# An antibody Fv against a bacterial acylphosphatase

The starting design is an antibody Fv, a paired heavy-chain and light-chain variable domain, set against a helix and neighbouring strand of a bacterial acylphosphatase. Every structure and binding outcome here is a computer prediction, not a measurement.

Target sequence: MEKKGAIIKIYGKVQGVGFRYYTQQKAHELSIDGFVQNRPDGSVYVEAEGSEENLDAFILWCHDGPGWARVTNITVQRTPAFGYDEFTIK

Starting design: VH: EVKLVESGGGLVQPGGSLKLSCATSGFTFSDSKMYWVRQNSEKRLEWVAFIRDREGEKFYADIVKGRFTISRDNAKNTLYLQMSRLKSEDTAMYYCTRKSKIKFGNVKISVGSDDWGQGTLVTVSA VL: DIQMTQTTSSLSASLGDRVTISCRASQDVNKFVNWYQQKPDGTVKLLIFYASYLQSGVPSRFSGSGSGTDYSLTISNLEQEDIATYFCQQASTLPRTFGGGTKLEIL

Folding the sequences together gives this model.
């Protein structure tokens, strides 16, 4: 089983819109482990790992965002797997 | 079968107004994110406006902000673009497009635009 | 705004050829690149999303690749129906922006 990792930074109207909650739900659906966190600059920060295809699907979901989110910019840094065993909200 | 049909284009003077319509069928319109994209005589494509599904938060290209308004009528399955204070630079074929939904394994995600209408021509000329 | 540059505006090739169309972004677009085909009659189809994934119904002779600022679309075994103009588009940062297009003609 080969896992890949990514660091995802999500900018825009992305805090206070349920982003972290829906990200955890999507991560569970895609067997993605890691965490999601609000940052003081108003962005959402994610560390994610899983199969390459599921990780790409997860990244594409973050690009779209939940309901009332407005994602204006997204960056993705590919990494080796981190070693997480669940997806949490921090 | 997905259908997107634009209408309402025509010839207008600078400073004038037009309202474009896009009649849709073959999909659940209220669940779809929609774009207006334009193509000028040099064939350059330019994103104009975007509206999210349902109640529809709206987004605009800087060059049309304050002049154009995107809207939707979910009961009529129709997307609109109200254009005002038109300039010669707004001359283009205007396309209505639907953001694609794709299946990635057992999950659906939204990417790009797979469904485009035939376009409606807007000409702004003195 | 992120500028997407397709330096080749027009390209001629023969049936059966392999052609590659390039697209460069003015900054890293994190693989958020789509490729569109516009036929001579004006119809537009999405070919590739997220740099390399093929849209449903698109022939496997189309492929996409790239990362960072450099992306490409490759068409293998060129067919008559591939006569079209091809556009890249970045979706990393609003506003979404398109390349200027590459018109493909078959000799």
């Amino acid at each position: 089983m080969e896992k890949k990792g990514a660091i995802i930074k999500i900018y825009g109207k992305v805090q206070g819109v349920g982003f972290r909650y829906y990200t955890q739900q999507k991560a569970h659906e895609l067997s993605i482990d890691g965490f999601v966190q609000n940052r003081p600059d108003g962005s959402v920060y994610v560390e994610a790992e899983g199969s390459e295809e599921n990780l790409d699907a997860f990244i594409l979901w973050c690009h779209d965002g939940p309901g009332w989110a407005r994602v204006t910019n997204i960056t993705v840094q590919r990494t080796p797997a981190f070693g997480y065993d669940e997806f949490t909200i921090k | 079968e997905v259908k997107l049909v634009e209408s309402g284009g025509g010839l207008v003077q600078p400073g004038g107004s037009l309202k474009l319509s896009c009649a849709t069928s073959g999909f659940t319109f209220s669940d779809s994110k929609m774009y207006w994209v334009r193509q000028n005589s040099e064939k350059r494509l330019e994103w104009v406006a975007f509206i999210r599904d349902r109640e529809g938060e709206k987004f605009y290209a800087d060059i049309v902000k304050g002049r154009f308004t995107i809207s939707r009528d979910n009961a009529k399955n129709t997307l609109y673009l109200q254009m005002s204070r038109l300039k010669s630079e707004d001359t283009a074929m205007y396309y209505c497009t639907r953001k694609s939904k794709i299946k990635f394994g057992n999950v659906k995600i939204s990417v790009g635009s797979d469904d485009w209408g035939q376009g409606t021509l807007v000409t702004v000329s003195a | 705004d992120i500028q997407m540059t397709q330096t080749t505006s027009s390209l001629s090739a023969s049936l059966g050829d392999r052609v590659t169309i390039s697209c460069r972004a003015s900054q890293d677009v994190n693989k958020f690149v789509n490729w569109y085909q516009q036929k001579p009659d004006g119809t537009v189809k999405l070919l590739i999303f997220y740099a390399s994934y093929l849209q449903s119904g698109v022939p496997s002779r189309f492929s996409g690749s790239g990362s960072g600022t450099d992306y490409s679309l490759t068409i293998s075994n060129l067919e008559q129906e591939d006569i079209a103009t091809y556009f890249c588009q970045q979706a990393s940062t609003l506003p979404r922006t398109f390349g200027g297009g590459t018109k493909l003609e078959i000799l």

Residues are numbered sequentially along each chain, without an antibody numbering scheme. Heavy-chain CDR-H3 lies across the target's Leu60 and Trp61, while heavy-chain Lys33 and Lys99 form salt bridges with target Asp64. Light-chain aromatic rings gather around the same helix, and CDR-L3 makes backbone hydrogen bonds with the target strand at Thr72 and Ile74. Each candidate is built on the working design, the best so far, and compared with it.

## The heavy-chain rim

The first candidate makes the heavy-chain replacement R54K in CDR-H2, where Arg54 has no lasting contact with the target. Predicted affinity is essentially unchanged, and the working design stays. Lysine is similarly unengaged, as might be expected when one flexible cation replaces another.

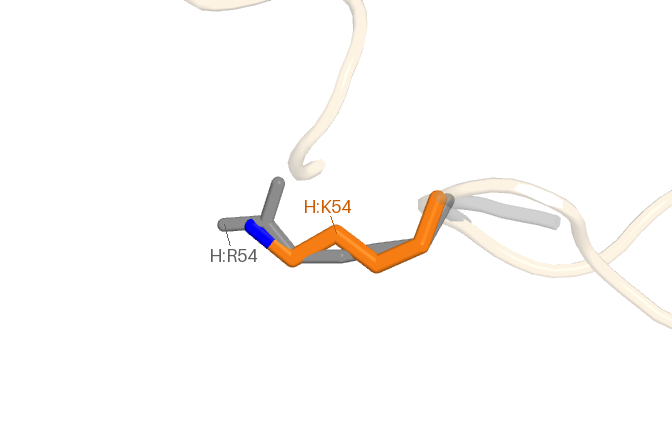
Heavy-chain R54K has no target residue near enough to draw; close-ups show old side chains in gray, new ones in orange and target residues in blue. Each close-up shows one of several predicted models, with close polar atoms joined by dashes; only those that persist from model to model count as bonds in the text.

## The helix around target Asp56 and Leu60

Light-chain Y50N replaces a tyrosine that rests against target Asp56, Ile59 and Leu60 and hydrogen-bonds to Arg78. This candidate scores far below the working design. Asparagine reaches only Leu60, and light-chain Asn30 and Ser92 lose some of their hold on the target strand, although new polar contacts form elsewhere. A short polar side chain probably covers this largely hydrophobic patch poorly.

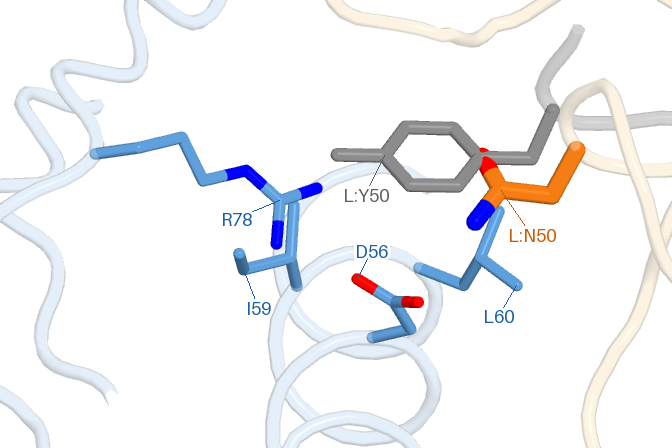
Light-chain Y50N is shown with target Asp56, Ile59, Leu60 and Arg78.

Next, heavy-chain F104L comes with light-chain Y53M. Phe104 lies against target Glu53 and Ala57, while Tyr53 both touches and hydrogen-bonds to target Asp56. The predicted effect is negative. Leucine keeps only Ala57, and methionine touches Asp56 and Leu60 without the hydrogen bond. Light-chain Phe49 also loses the target's Leu60. Either replacement could be responsible.

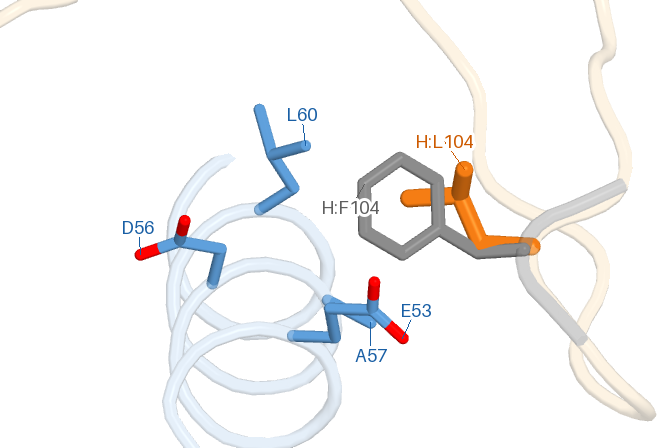
Heavy-chain F104L is shown with target Glu53, Asp56, Ala57 and Leu60.

Another candidate combines heavy-chain F104W and I109G, altering the ring beside target Glu53 and Ala57 and the isoleucine that covers Leu60 and Trp61. Predicted affinity decreases. Tryptophan meets Ala57 and Leu60, but glycine makes no stable contact. Uncovering hydrophobic surface and loosening the loop are plausible costs, though the pairing leaves tryptophan's own effect unknown.

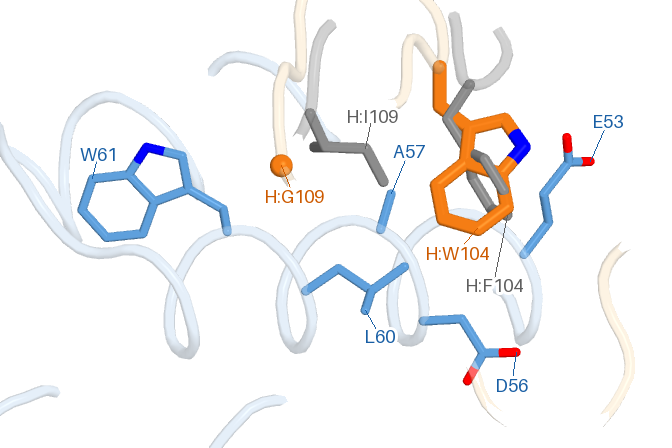
Heavy-chain F104W and I109G are shown with target Glu53, Asp56, Ala57, Leu60 and Trp61.

Light-chain Y53R, on its own, replaces the tyrosine that lies against target Asp56 and hydrogen-bonds to it. It scores below the working design, even though arginine forms a salt bridge with Asp56. An exposed charge pair competes with water, and may not repay the loss of the ring's packing.

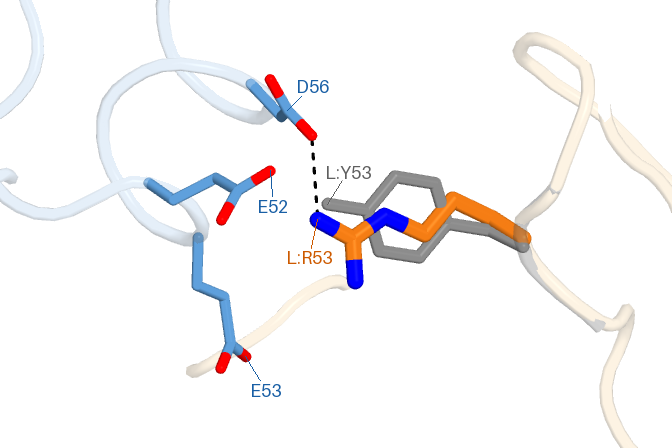
Light-chain Y53R is shown with target Glu52, Glu53 and Asp56.

## The strand at target Thr75 and Val76

Light-chain Asn30 touches target Thr75 and hydrogen-bonds to the backbone of Val76. With the replacement N30Y, predicted affinity increases, and this candidate becomes the working design. Tyrosine gives up the hydrogen bond but lies against both residues. A broad ring seems to suit this stretch of strand better than a small amide.

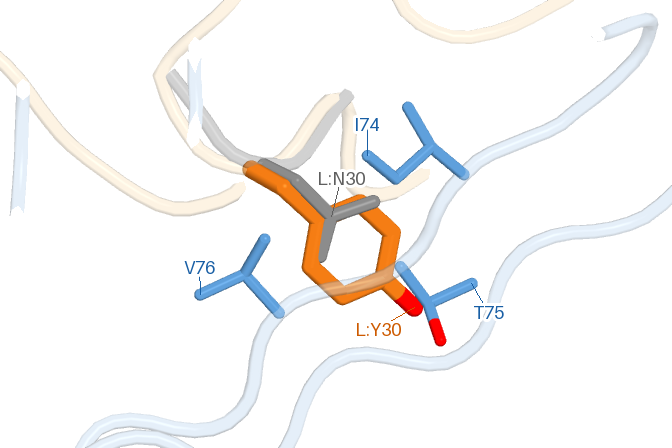
Light-chain N30Y is shown with target Ile74, Thr75 and Val76.

## Target Asp64 and the loop beyond it

Heavy-chain K99R is paired with light-chain Y53R, changing a salt-bridge partner of target Asp64 and the tyrosine bonded to target Asp56. The predicted effect is negative. Arg99 keeps the bridge, and Arg53 pairs with target Glu53 and Asp56, while heavy-chain Arg52 shifts away from target Asp64. Since Y53R was already unfavorable alone, K99R cannot be singled out.

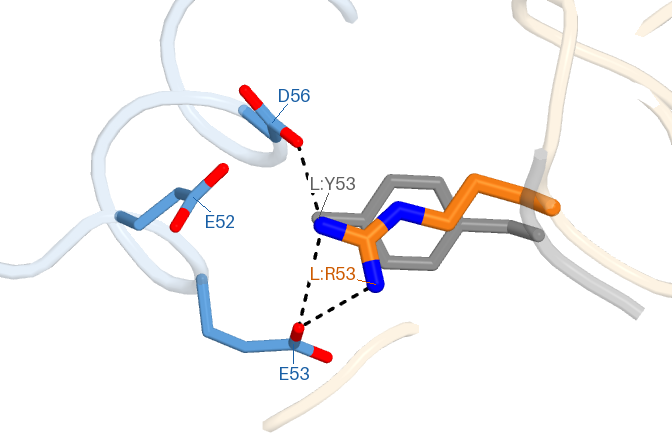
Light-chain Y53R is shown with target Glu52, Glu53 and Asp56.

The next candidate carries heavy-chain R52H and light-chain Y30W. In the working design, Arg52 forms a salt bridge with target Asp64 and hydrogen-bonds to the backbone of Asp64, Gly65 and Gly67, while Tyr30 covers target Thr75 and Val76. The two designs score about level, so neither replacement is kept. Histidine bonds to the target backbone at Gly67 and Ala69, and tryptophan preserves tyrosine's contacts. Unless the effects cancel, arginine's network looks dispensable and either ring serves at light-chain position 30.

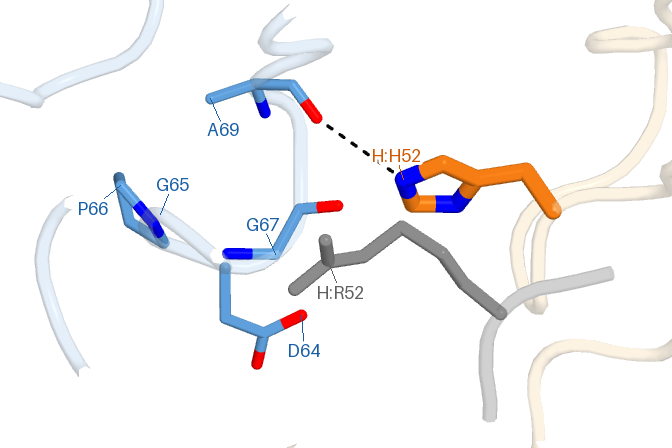
Heavy-chain R52H is shown with target Asp64, Gly65, Pro66, Gly67 and Ala69.

Heavy-chain R52N and K101Y then replace that same arginine and a CDR-H3 lysine with no persistent target contact. This candidate scores above the working design and takes its place. Asn52 makes no stable contact, Tyr101 only grazes target Asp64, and heavy-chain Lys33 loses its salt bridge. Elsewhere, heavy-chain Glu55 settles against target Trp68, and heavy-chain Phe104 gains target Leu30 and Asn54. The new side chains' own contacts do not explain the gain. The loops may sit better, but neither replacement can be credited alone.

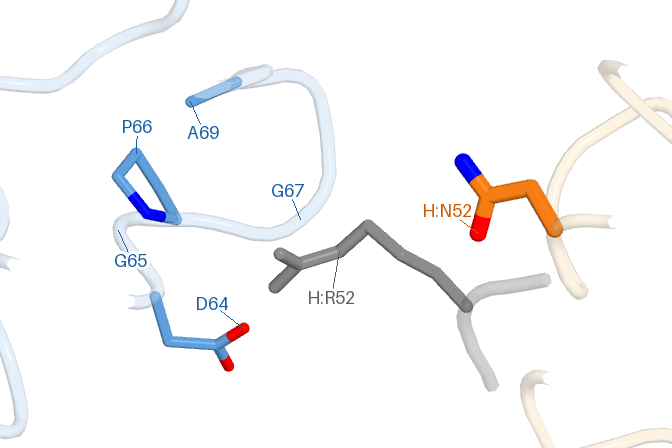
Heavy-chain R52N is shown with target Asp64, Gly65, Pro66, Gly67 and Ala69.

## Between helix and strand

Light-chain Y30S and F32Y change the ring over target Thr75 and Val76 and the phenylalanine nestled among target Ile59, Leu60, His63, Ile74 and Val76. Predicted affinity decreases sharply. Serine touches Val76 and bonds to its backbone but loses Thr75. Tyr32 bonds to the backbone of Ile59 and loses Leu60. Shrinking one side chain and putting a hydroxyl into a hydrophobic groove could each hurt, and the new hydrogen bonds apparently do not compensate.

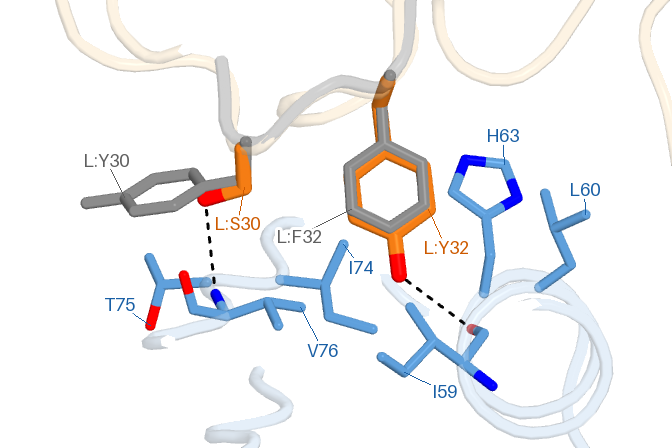
Light-chain Y30S and F32Y are shown with target Ile59, Leu60, His63, Ile74, Thr75 and Val76.

## Around target Trp68 and Leu60

Heavy-chain E55F puts a ring where glutamate leans on target Trp68. The predicted effect is neutral, and glutamate stays. Phenylalanine touches the same tryptophan, so this peripheral spot may be too exposed to reward a hydrophobic side chain.

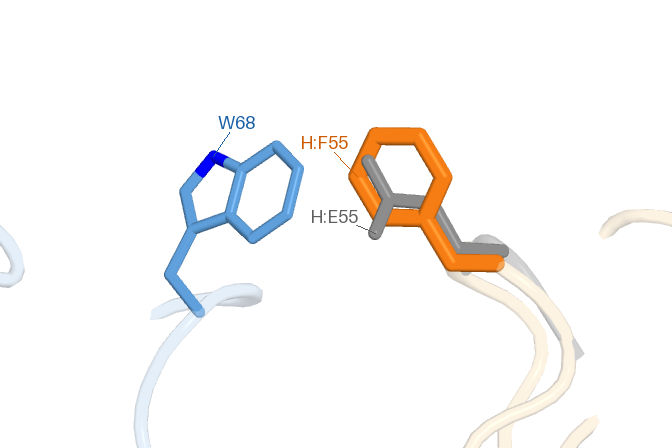
Heavy-chain E55F is shown with target Trp68.

Light-chain F49V shortens a framework residue that sits against target Leu60. The candidate scores below the working design. Valine scarcely reaches Leu60, and heavy-chain Phe104 and Val107 lose contacts with target Leu30, Asn54 and Lys26, although heavy-chain Lys33 and Val111 regain theirs. The ring may both cover the leucine and help position CDR-H3.

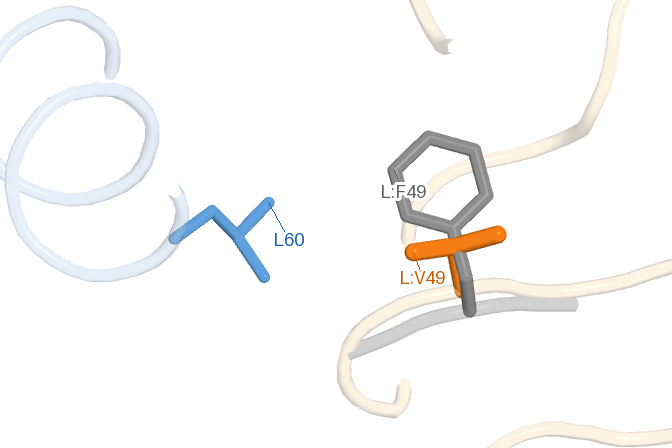
Light-chain F49V is shown with target Leu60.

Light-chain Y50L revisits the tyrosine that spans target Asp56, Ile59 and Leu60 and bonds to Arg78. Predicted affinity holds about steady, and tyrosine is retained. Leucine keeps Asp56 and Leu60 but loses Ile59 and the hydrogen bond. Set beside the similarly sized asparagine, tried on an earlier working design, this suggests that hydrophobic coverage matters more here than bonding to Arg78.

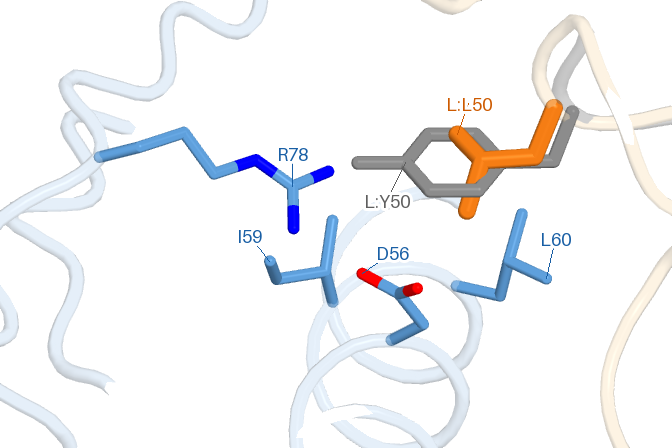
Light-chain Y50L is shown with target Asp56, Ile59, Leu60 and Arg78.

## The strand edge and the end of the helix

Light-chain Ser92 hydrogen-bonds to the backbone of target Ile74 through both its main chain and its side chain. The replacement S92N scores about even with the working design and is set aside. Asparagine bonds to target His63 and Ile74 and touches Asn73, but the main-chain pairing disappears, as does light-chain Thr93's bond to Asn73. The gains and losses appear to balance.

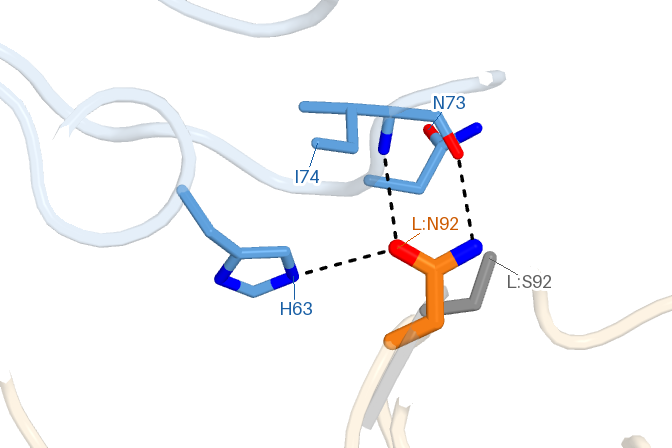
Light-chain S92N is shown with target His63, Asn73 and Ile74.

Heavy-chain S110Y and light-chain T93V replace a serine touching target Asp64 and a threonine hydrogen-bonded to target Asn73. Predicted affinity shows no real change, so the working design stands. Tyrosine only brushes Asp64, valine makes glancing contact with Thr72 and Asn73, and heavy-chain Ile109 loses target Trp61. Neither original polar side chain appears essential.

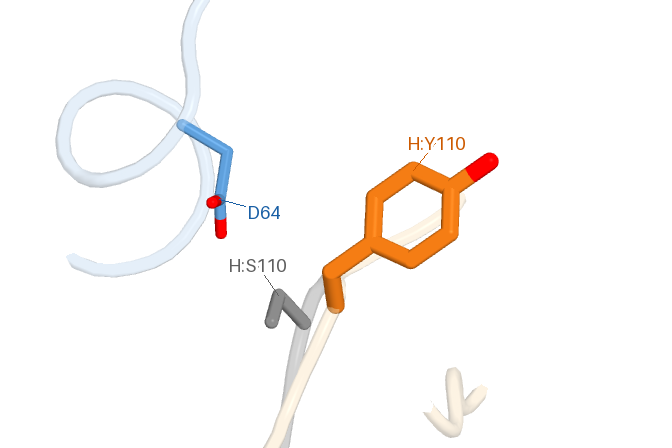
Heavy-chain S110Y is shown with target Asp64.

## What this target wants

The best design carries light-chain N30Y and heavy-chain R52N and K101Y. It scores far above the starting design, and its interface is predicted with confidence.

Final design: VH: EVKLVESGGGLVQPGGSLKLSCATSGFTFSDSKMYWVRQNSEKRLEWVAFINDREGEKFYADIVKGRFTISRDNAKNTLYLQMSRLKSEDTAMYYCTRKSYIKFGNVKISVGSDDWGQGTLVTVSA VL: DIQMTQTTSSLSASLGDRVTISCRASQDVYKFVNWYQQKPDGTVKLLIFYASYLQSGVPSRFSGSGSGTDYSLTISNLEQEDIATYFCQQASTLPRTFGGGTKLEIL

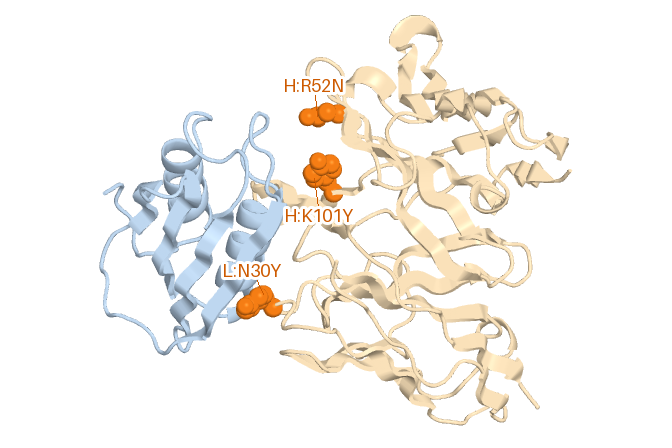
The final complex shows the target in pale blue and the binder in pale orange, with side chains that differ from the start as orange spheres.

The predictions favor hydrophobic coverage centred on target Leu60: a large side chain such as phenylalanine at light-chain position 49, and tyrosine or leucine at 50. They also favor an aromatic ring at light-chain position 30, over target Thr75 and Val76, and tyrosine at light-chain 53, against target Asp56. Light-chain Phe32 and heavy-chain Phe104 and Ile109 look worth keeping, though each was changed only alongside another residue.

Around this core, the best model retains heavy-chain Lys99's salt bridge to target Asp64 and CDR-L3's backbone pairing with the target strand. Heavy-chain Asn52 and Tyr101 are favored as a pair, while heavy-chain positions 54 and 55 tolerate the replacements tried. The predictions argue against short polar residues on the hydrophobic patch, and against trading a well-seated ring for a salt bridge.